The target was the MmcQ/YjbR family DNA-binding protein from Eubacteriales.

Target sequence: MNRYPWLDGYLMDRPGAEQDYKLEWQWQRYLVRGRMFAAVCTPGAEHKLHAGRTMIILKCDPRLAEAFRAQYPDVVPGFYSDKKTWNSVYLDGQVPDQILRDMCDMSYALVTAKLTKTVRRELGLIP

Starting nanobody, numbered sequentially along the chain: EVQLVESGGGVVQPGGSLRLSCAASGFTVSTSFLYWYRQAAGIERELIAAILKSSEPLYVDSVKGRFTISRDNSENTMYLQMNSLRAEDTGLYYCATQPVRGSRISPKYWGQGTLVTVSS

Co-folded model of the target and the binder:
Amino acid sequence: MNRYPWLDGYLMDRPGAEQDYKLEWQWQRYLVRGRMFAAVCTPGAEHKLHAGRTMIILKCDPRLAEAFRAQYPDVVPGFYSDKKTWNSVYLDGQVPDQILRDMCDMSYALVTAKLTKTVRRELGLIP
Amino acid sequence: EVQLVESGGGVVQPGGSLRLSCAASGFTVSTSFLYWYRQAAGIERELIAAILKSSEPLYVDSVKGRFTISRDNSENTMYLQMNSLRAEDTGLYYCATQPVRGSRISPKYWGQGTLVTVSS
Repeated sequence: MNRYPWLDGYLMDRPGAEQDYKLEWQWQRYLVRGRMFAAVCTPGAEHKLHAGRTMIILKCDPRLAEAFRAQYPDVVPGFYSDKKTWNSVYLDGQVPDQILRDMCDMSYALVTAKLTKTVRRELGLIP
Repeated sequence: EVQLVESGGGVVQPGGSLRLSCAASGFTVSTSFLYWYRQAAGIERELIAAILKSSEPLYVDSVKGRFTISRDNSENTMYLQMNSLRAEDTGLYYCATQPVRGSRISPKYWGQGTLVTVSS
């Protein structure tokens, strides 16, 4: 059950957001200029603890990621390759809507910060 | 321009309390991501508390239950109430912000820091 019906629209409203589906991993990805800032997936049985629960994967500052996990049981370490900078959030869980929005905003900002000034200006993120 | 001015640091004995203030100008605290960081000697700055647009505070484990982050929107000021202080809490405390406007999140802005020394 997805408790956040607004999520897809919110992510797609980010400037320059595009989505694709990565068939090999069965991930719905959200990208800006080729860089992933969010992904929605349902892990398979090989991931035991998370199997069958749909989650969103979002980038986060490492120490803030720890704070989110300490505060919200439904925020867990990303099982993606870089667990220090990615969190996963169960979409059938109890993370408040505004917290999830803040996590999405943070992820988008961290990813777009790595784009060139020219690209950030084209997206309207800097003057 | 965005400016942050910390105050309230000082010397305190273990078990004591301090309240840090972060006076903000050039942006609105109610619509911004707000942070407290600390830096012990020889260590990189580390996040200890945050308050985001949702107003729910976030804490790292080492300060949870002892520190309280808050903001006063009418004074455009953020606070850190520190209780049950320990020697390992000694360090330079920085407030930081990322002002938010729509989909724009600014780079992080820093105050100059206020020193907290916990010693007998």

All structures and binding outcomes described here were computed, not measured.

## Design 1

Leu58→Tyr + Tyr59→Arg + Ser103→Leu altered the binder's CDR2 and CDR3 loops. Leu58 had rested against target Phe68 and Gln71, Tyr59 had grazed target Ala67 and Ala70, and Ser103 had touched target Pro15. On evaluation, the combination hurt predicted binding, and the starting nanobody remained the reference. The variant could not be placed reliably on the target, and no single swap could be blamed.

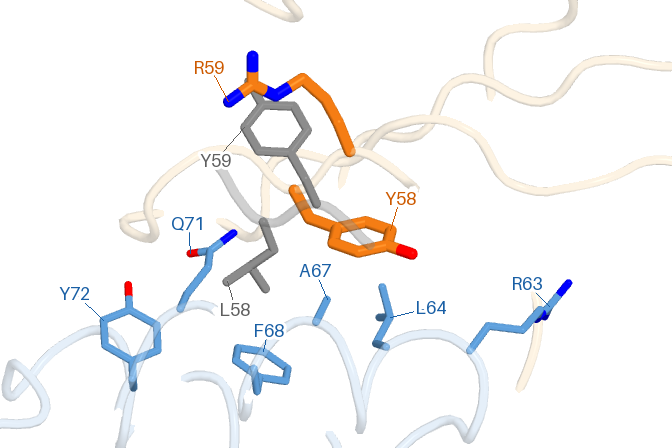
Leu58→Tyr + Tyr59→Arg near target Ala67, Phe68 and Gln71, with old side chains in gray, new ones in orange and target residues in blue. Dashes in these pictures mark polar contacts in a single prediction; the text counts only contacts that most of the models share.

## Design 2

In Lys53→Ala + Pro57→Leu + Gln98→His, binder Lys53 had formed a salt bridge with target Asp105 and a backbone hydrogen bond to target Asp102. Binder Pro57 had made a backbone hydrogen bond to target Gln71, while binder Gln98 had no stable partner. Binding rose, per the model, and this became the reference. Ala53, Leu57 and His98 only brushed target Asp102, Gln71 and Leu110, respectively. However, binder Phe33 gained packing against target Asp102, and binder Glu56 a hydrogen bond to target Gln98, so the benefit may have been indirect.

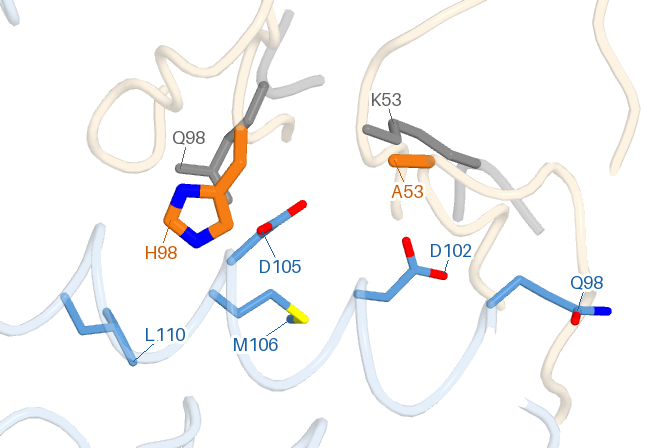
Binder Lys53→Ala + Gln98→His near target Asp102, Asp105 and Leu110.

## Design 3

Arg104→Gly removed a CDR3 side chain that lay against target Gly124 and Leu125 and hydrogen-bonded to the Gly124 backbone. Set against the reference, its predicted binding was inferior, and Arg104 was kept. No dependable pose emerged. Glycine presumably gave up the hold on the target's C-terminal tail and loosened the loop.

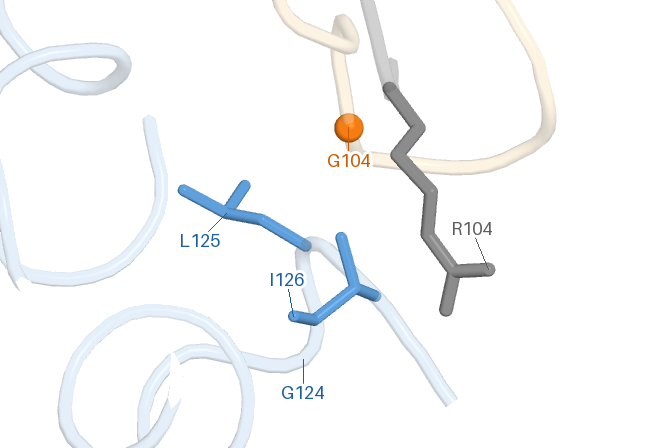
Arg104→Gly beside target Gly124, Leu125 and Ile126.

## Design 4

Before Ala53→Lys + Ser54→Thr + Pro107→Ile, binder Ala53 had grazed target Asp102, and binder Pro107 had rested on target Ala113. Binder Ser54 had touched target Gln98 and hydrogen-bonded to Asp102 through both backbone and side chain. The model estimated that these swaps greatly diminished binding, and they were discarded. The new contacts were uncertain. Since the starting interface had accommodated Lys53, the bulkier, branched residues at 54 and 107 were the likelier causes.

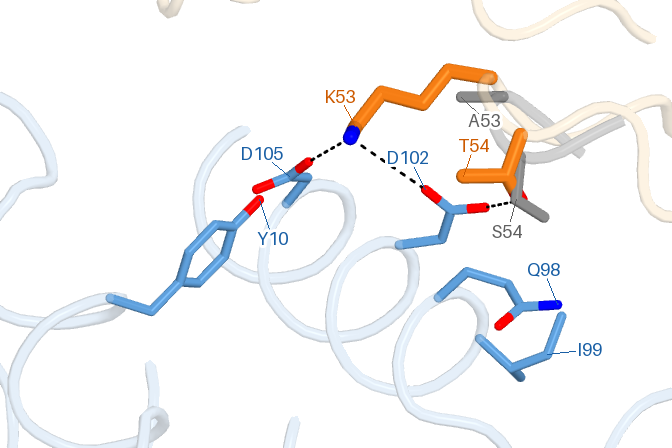
Ala53→Lys + Ser54→Thr near target Gln98, Asp102 and Asp105.

## Design 5

Ile105→Val trimmed a CDR3 residue seated against target Asp105 and Ala109. The variant was predicted to bind better than the reference and replaced it. Valine kept both contacts. Binder Val60 and Pro107 now also reached target Arg63 and Ile126, respectively, and binder Ser106 hydrogen-bonded to the backbone of target Leu125. The smaller side chain may have let the loop settle closer.

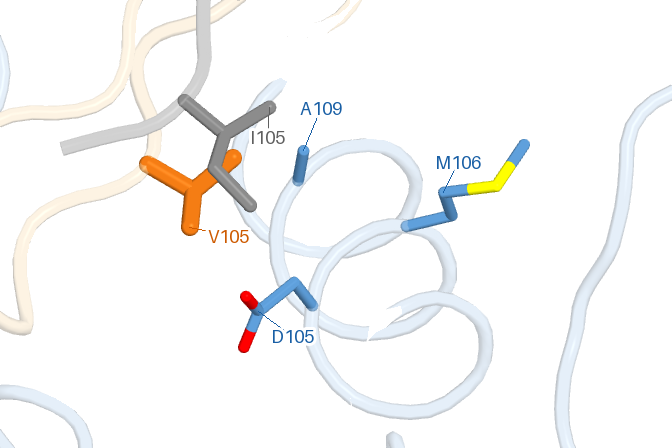
Binder Ile105→Val against target Asp105, Met106 and Ala109.

## Design 6

Thr28→Asn changed a CDR1 residue with no lasting target contact. When evaluated, it neither clearly helped nor hurt predicted binding, and the reference stood. Asparagine also found no partner, consistent with a polar exchange outside the interface.

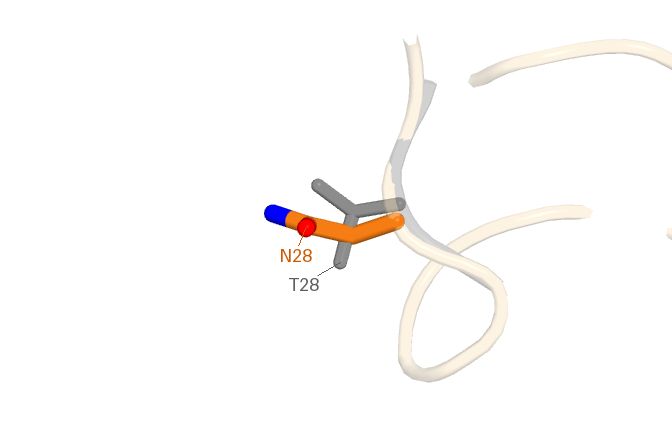
Thr28→Asn, with no target residue near enough to draw.

## Design 7

Val105→His replaced the binder valine lying against target Asp105 and Ala109. Binding dropped sharply, per the model, so valine stayed. Histidine contacted target Ile126 instead. Binder Leu52 lost target Asp102, binder His98 lost target Ala109, and the hydrogen bond from binder Ser106 disappeared. The larger, polar ring probably fitted poorly against the helix and displaced the binder.

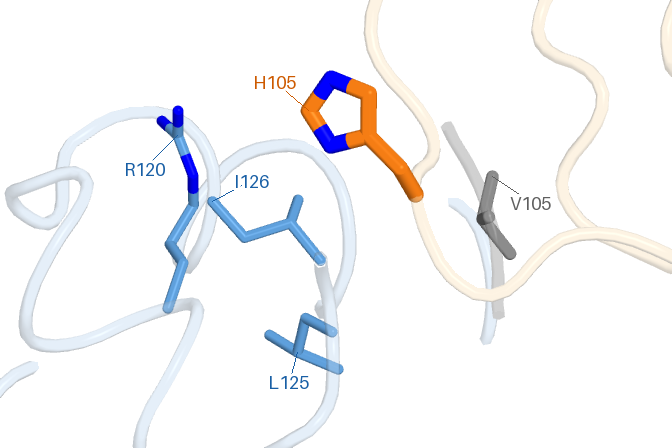
Val105→His near target Arg120, Leu125 and Ile126, with the old binder laid onto the new pose.

## Design 8

Leu58→Met changed the CDR2 residue covering target Leu64, Ala67 and Phe68. Compared with the reference, its modelled binding was superior, and it was carried forward. Methionine touched the same residues, so the contacts did not explain the gain. Its flexible, unbranched chain may have followed this hydrophobic patch more closely.

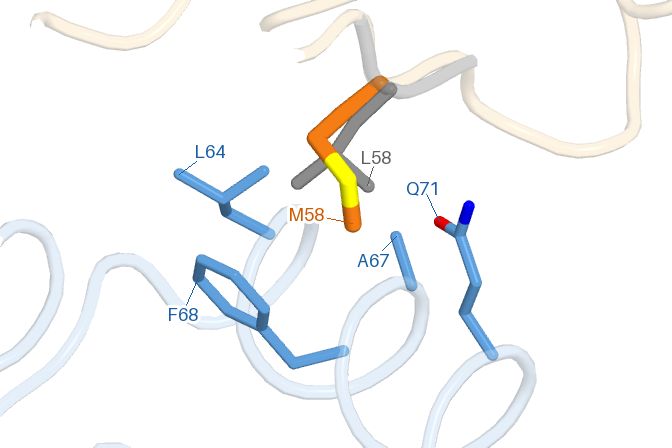
Leu58→Met beside target Leu64, Ala67, Phe68 and Gln71.

## Design 9

In Glu56→Lys + Ser103→Pro + Lys108→Leu, binder Glu56 had leaned on target Ile99, binder Ser103 had skimmed target Asp13, Arg14 and Pro15, and binder Lys108 had no consistent contact. The model estimated that the swaps boosted binding, and all were adopted. Lys56 retained Ile99 and added a hydrogen bond to target Gln71. Contacts at binder positions 103 and 108 were unchanged, while binder Leu47 lost target Leu64. The new bond or a stiffer CDR3 could have helped, but neither was tested alone.

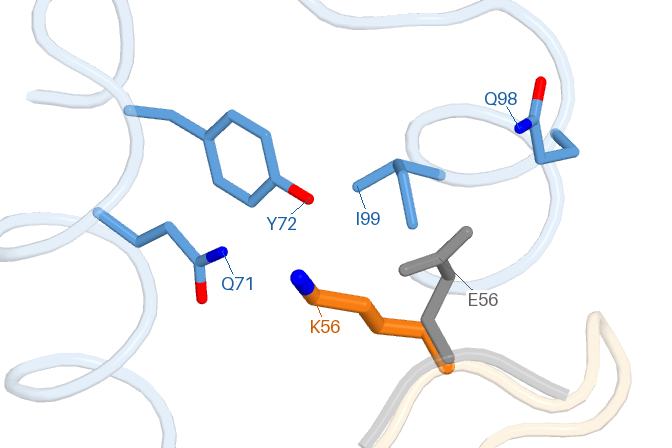
Glu56→Lys near target Gln71, Tyr72, Gln98 and Ile99.

## Design 10

Pro107→Ala removed a CDR3 ring nestled among target Ala113, Arg120 and Leu125. It was expected to bind far worse than the reference and was dropped. Alanine made no persistent contact, and binder Arg104 and Ser106 lost contacts with the target's tail, although binder Leu47 regained target Leu64. Proline likely provided both packing and a backbone shape that positioned its neighbors.

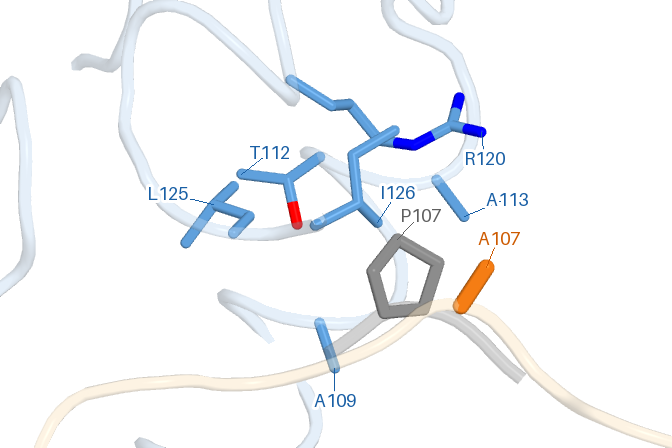
Pro107→Ala near target Ala113, Arg120 and Leu125.

## Design 11

Phe33→Asn replaced the CDR1 ring spanning target Asp102, Asp105 and Met106. Evaluation showed that it severely hurt predicted binding, and Phe33 was retained. The complex could not be modelled with confidence. A small, polar amide probably could not cover the helix surface and Met106 as the ring had.

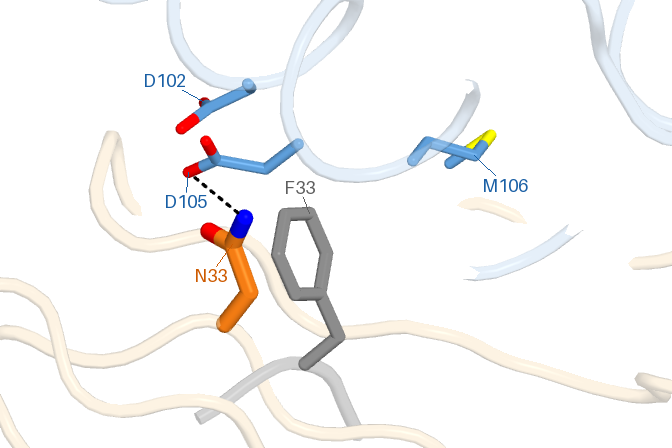
Phe33→Asn facing target Asp102, Asp105 and Met106.

## Design 12

Pro99→Val altered a CDR3 residue that had no stable partner on the target. Binding rose, according to the model, giving a new reference. Valine likewise lacked a partner, but binder Leu52 gained target Met106 and binder Pro107 gained target Ile126, while binder Ser106 lost its hydrogen bond to target Leu125. The effect was probably indirect, through loop shape.

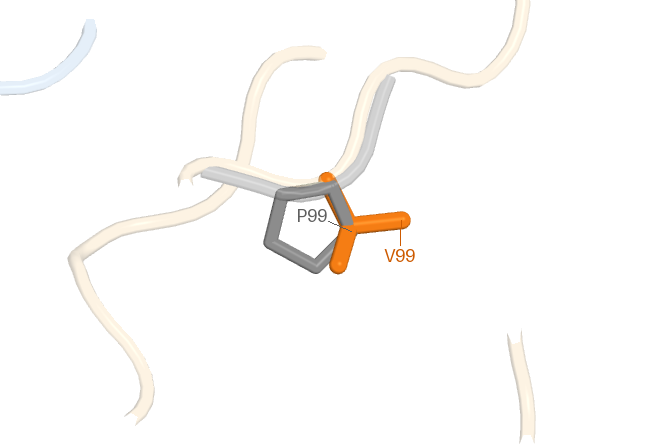
Pro99→Val, with no target residue within drawing range.

## Design 13

Phe33→Trp + Ser54→Arg + His98→Tyr enlarged a residue in each CDR. Phe33 had covered target Asp102, Asp105 and Met106, Ser54 had engaged target Gln98 and Asp102, and His98 had rested on target Ala109. Against the reference, predicted binding was far inferior, and none was kept. No reliable pose was obtained. Crowding along the helix was plausible, though the swaps' effects could not be separated.

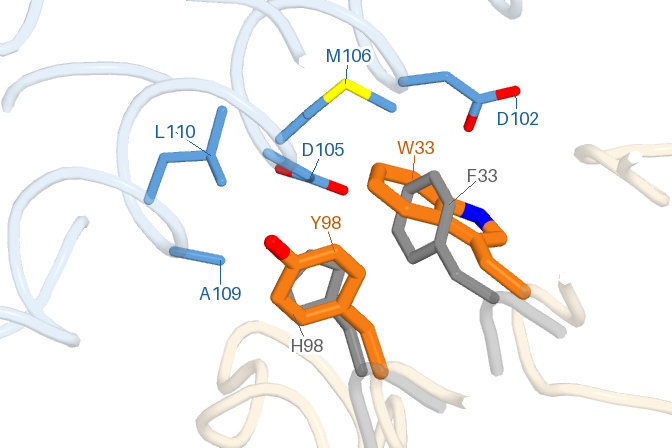
Phe33→Trp + His98→Tyr near target Asp102, Met106, Ala109 and Leu110.

## Design 14

His98→Arg changed the CDR3 residue lying against target Ala109. The model estimated that it strongly diminished binding, so histidine remained. Arginine still touched Ala109, and binder Leu47 gained target Leu64, but binder Leu52 and Pro107 lost target Met106 and Ala113, respectively. The long, charged chain may have suited this nonpolar spot poorly and disturbed the surrounding packing.

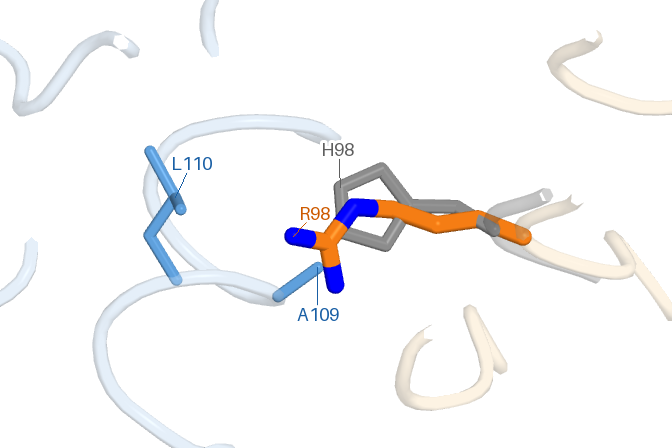
His98→Arg beside target Ala109 and Leu110.

## Design 15

Ser54→Gly removed the side chain of the CDR2 residue that touched target Gln98 and hydrogen-bonded to target Asp102. It was predicted to bind much worse than the reference and was rejected. Its placement was uncertain. Losing the hydroxyl and freeing the backbone probably undermined the bonds to the aspartate.

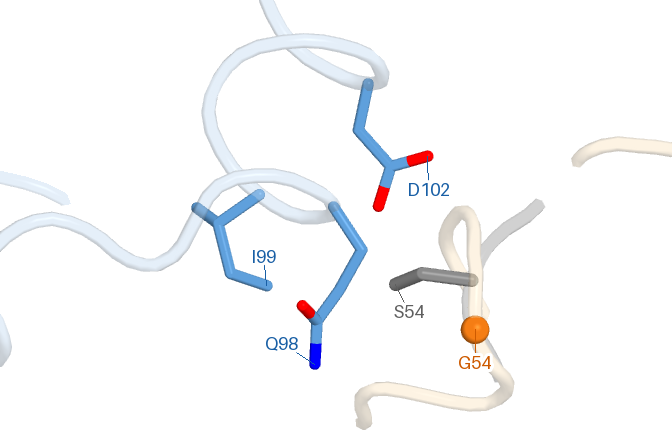
Ser54→Gly near target Gln98, Ile99 and Asp102, with the variant laid onto the reference pose.

## Best design and target preferences

Design 12 was the best overall, with a confidently modelled interface and far better predicted binding than the start. It carried Lys53→Ala + Glu56→Lys + Pro57→Leu + Leu58→Met + Gln98→His + Pro99→Val + Ser103→Pro + Ile105→Val + Lys108→Leu.

Final sequence: EVQLVESGGGVVQPGGSLRLSCAASGFTVSTSFLYWYRQAAGIERELIAAILASSKLMYVDSVKGRFTISRDNSENTMYLQMNSLRAEDTGLYYCATHVVRGPRVSPLYWGQGTLVTVSS

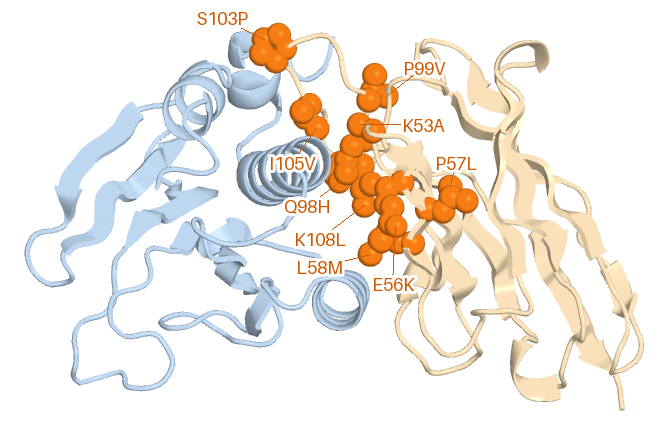
The final complex, with the target in pale blue, the binder in pale orange and side chains that differ from the start as orange spheres.

The predictions favored a close fit along the target helix spanning Gln98 to Ala113. On the binder, this meant a phenyl ring at 33, a small hydroxyl at 54 for target Asp102, histidine over arginine at 98, compact valine at 105 and rigid proline at 107. At the flanks, they favored flexible, hydrophobic Met58 on target Leu64, Ala67 and Phe68, and long Arg104 against the target's tail, with binder Val99 apparently helping indirectly. They disfavored stripping down binder positions 33, 54, 104 or 107, and placing longer charged or bulkier polar side chains at 98 or 105.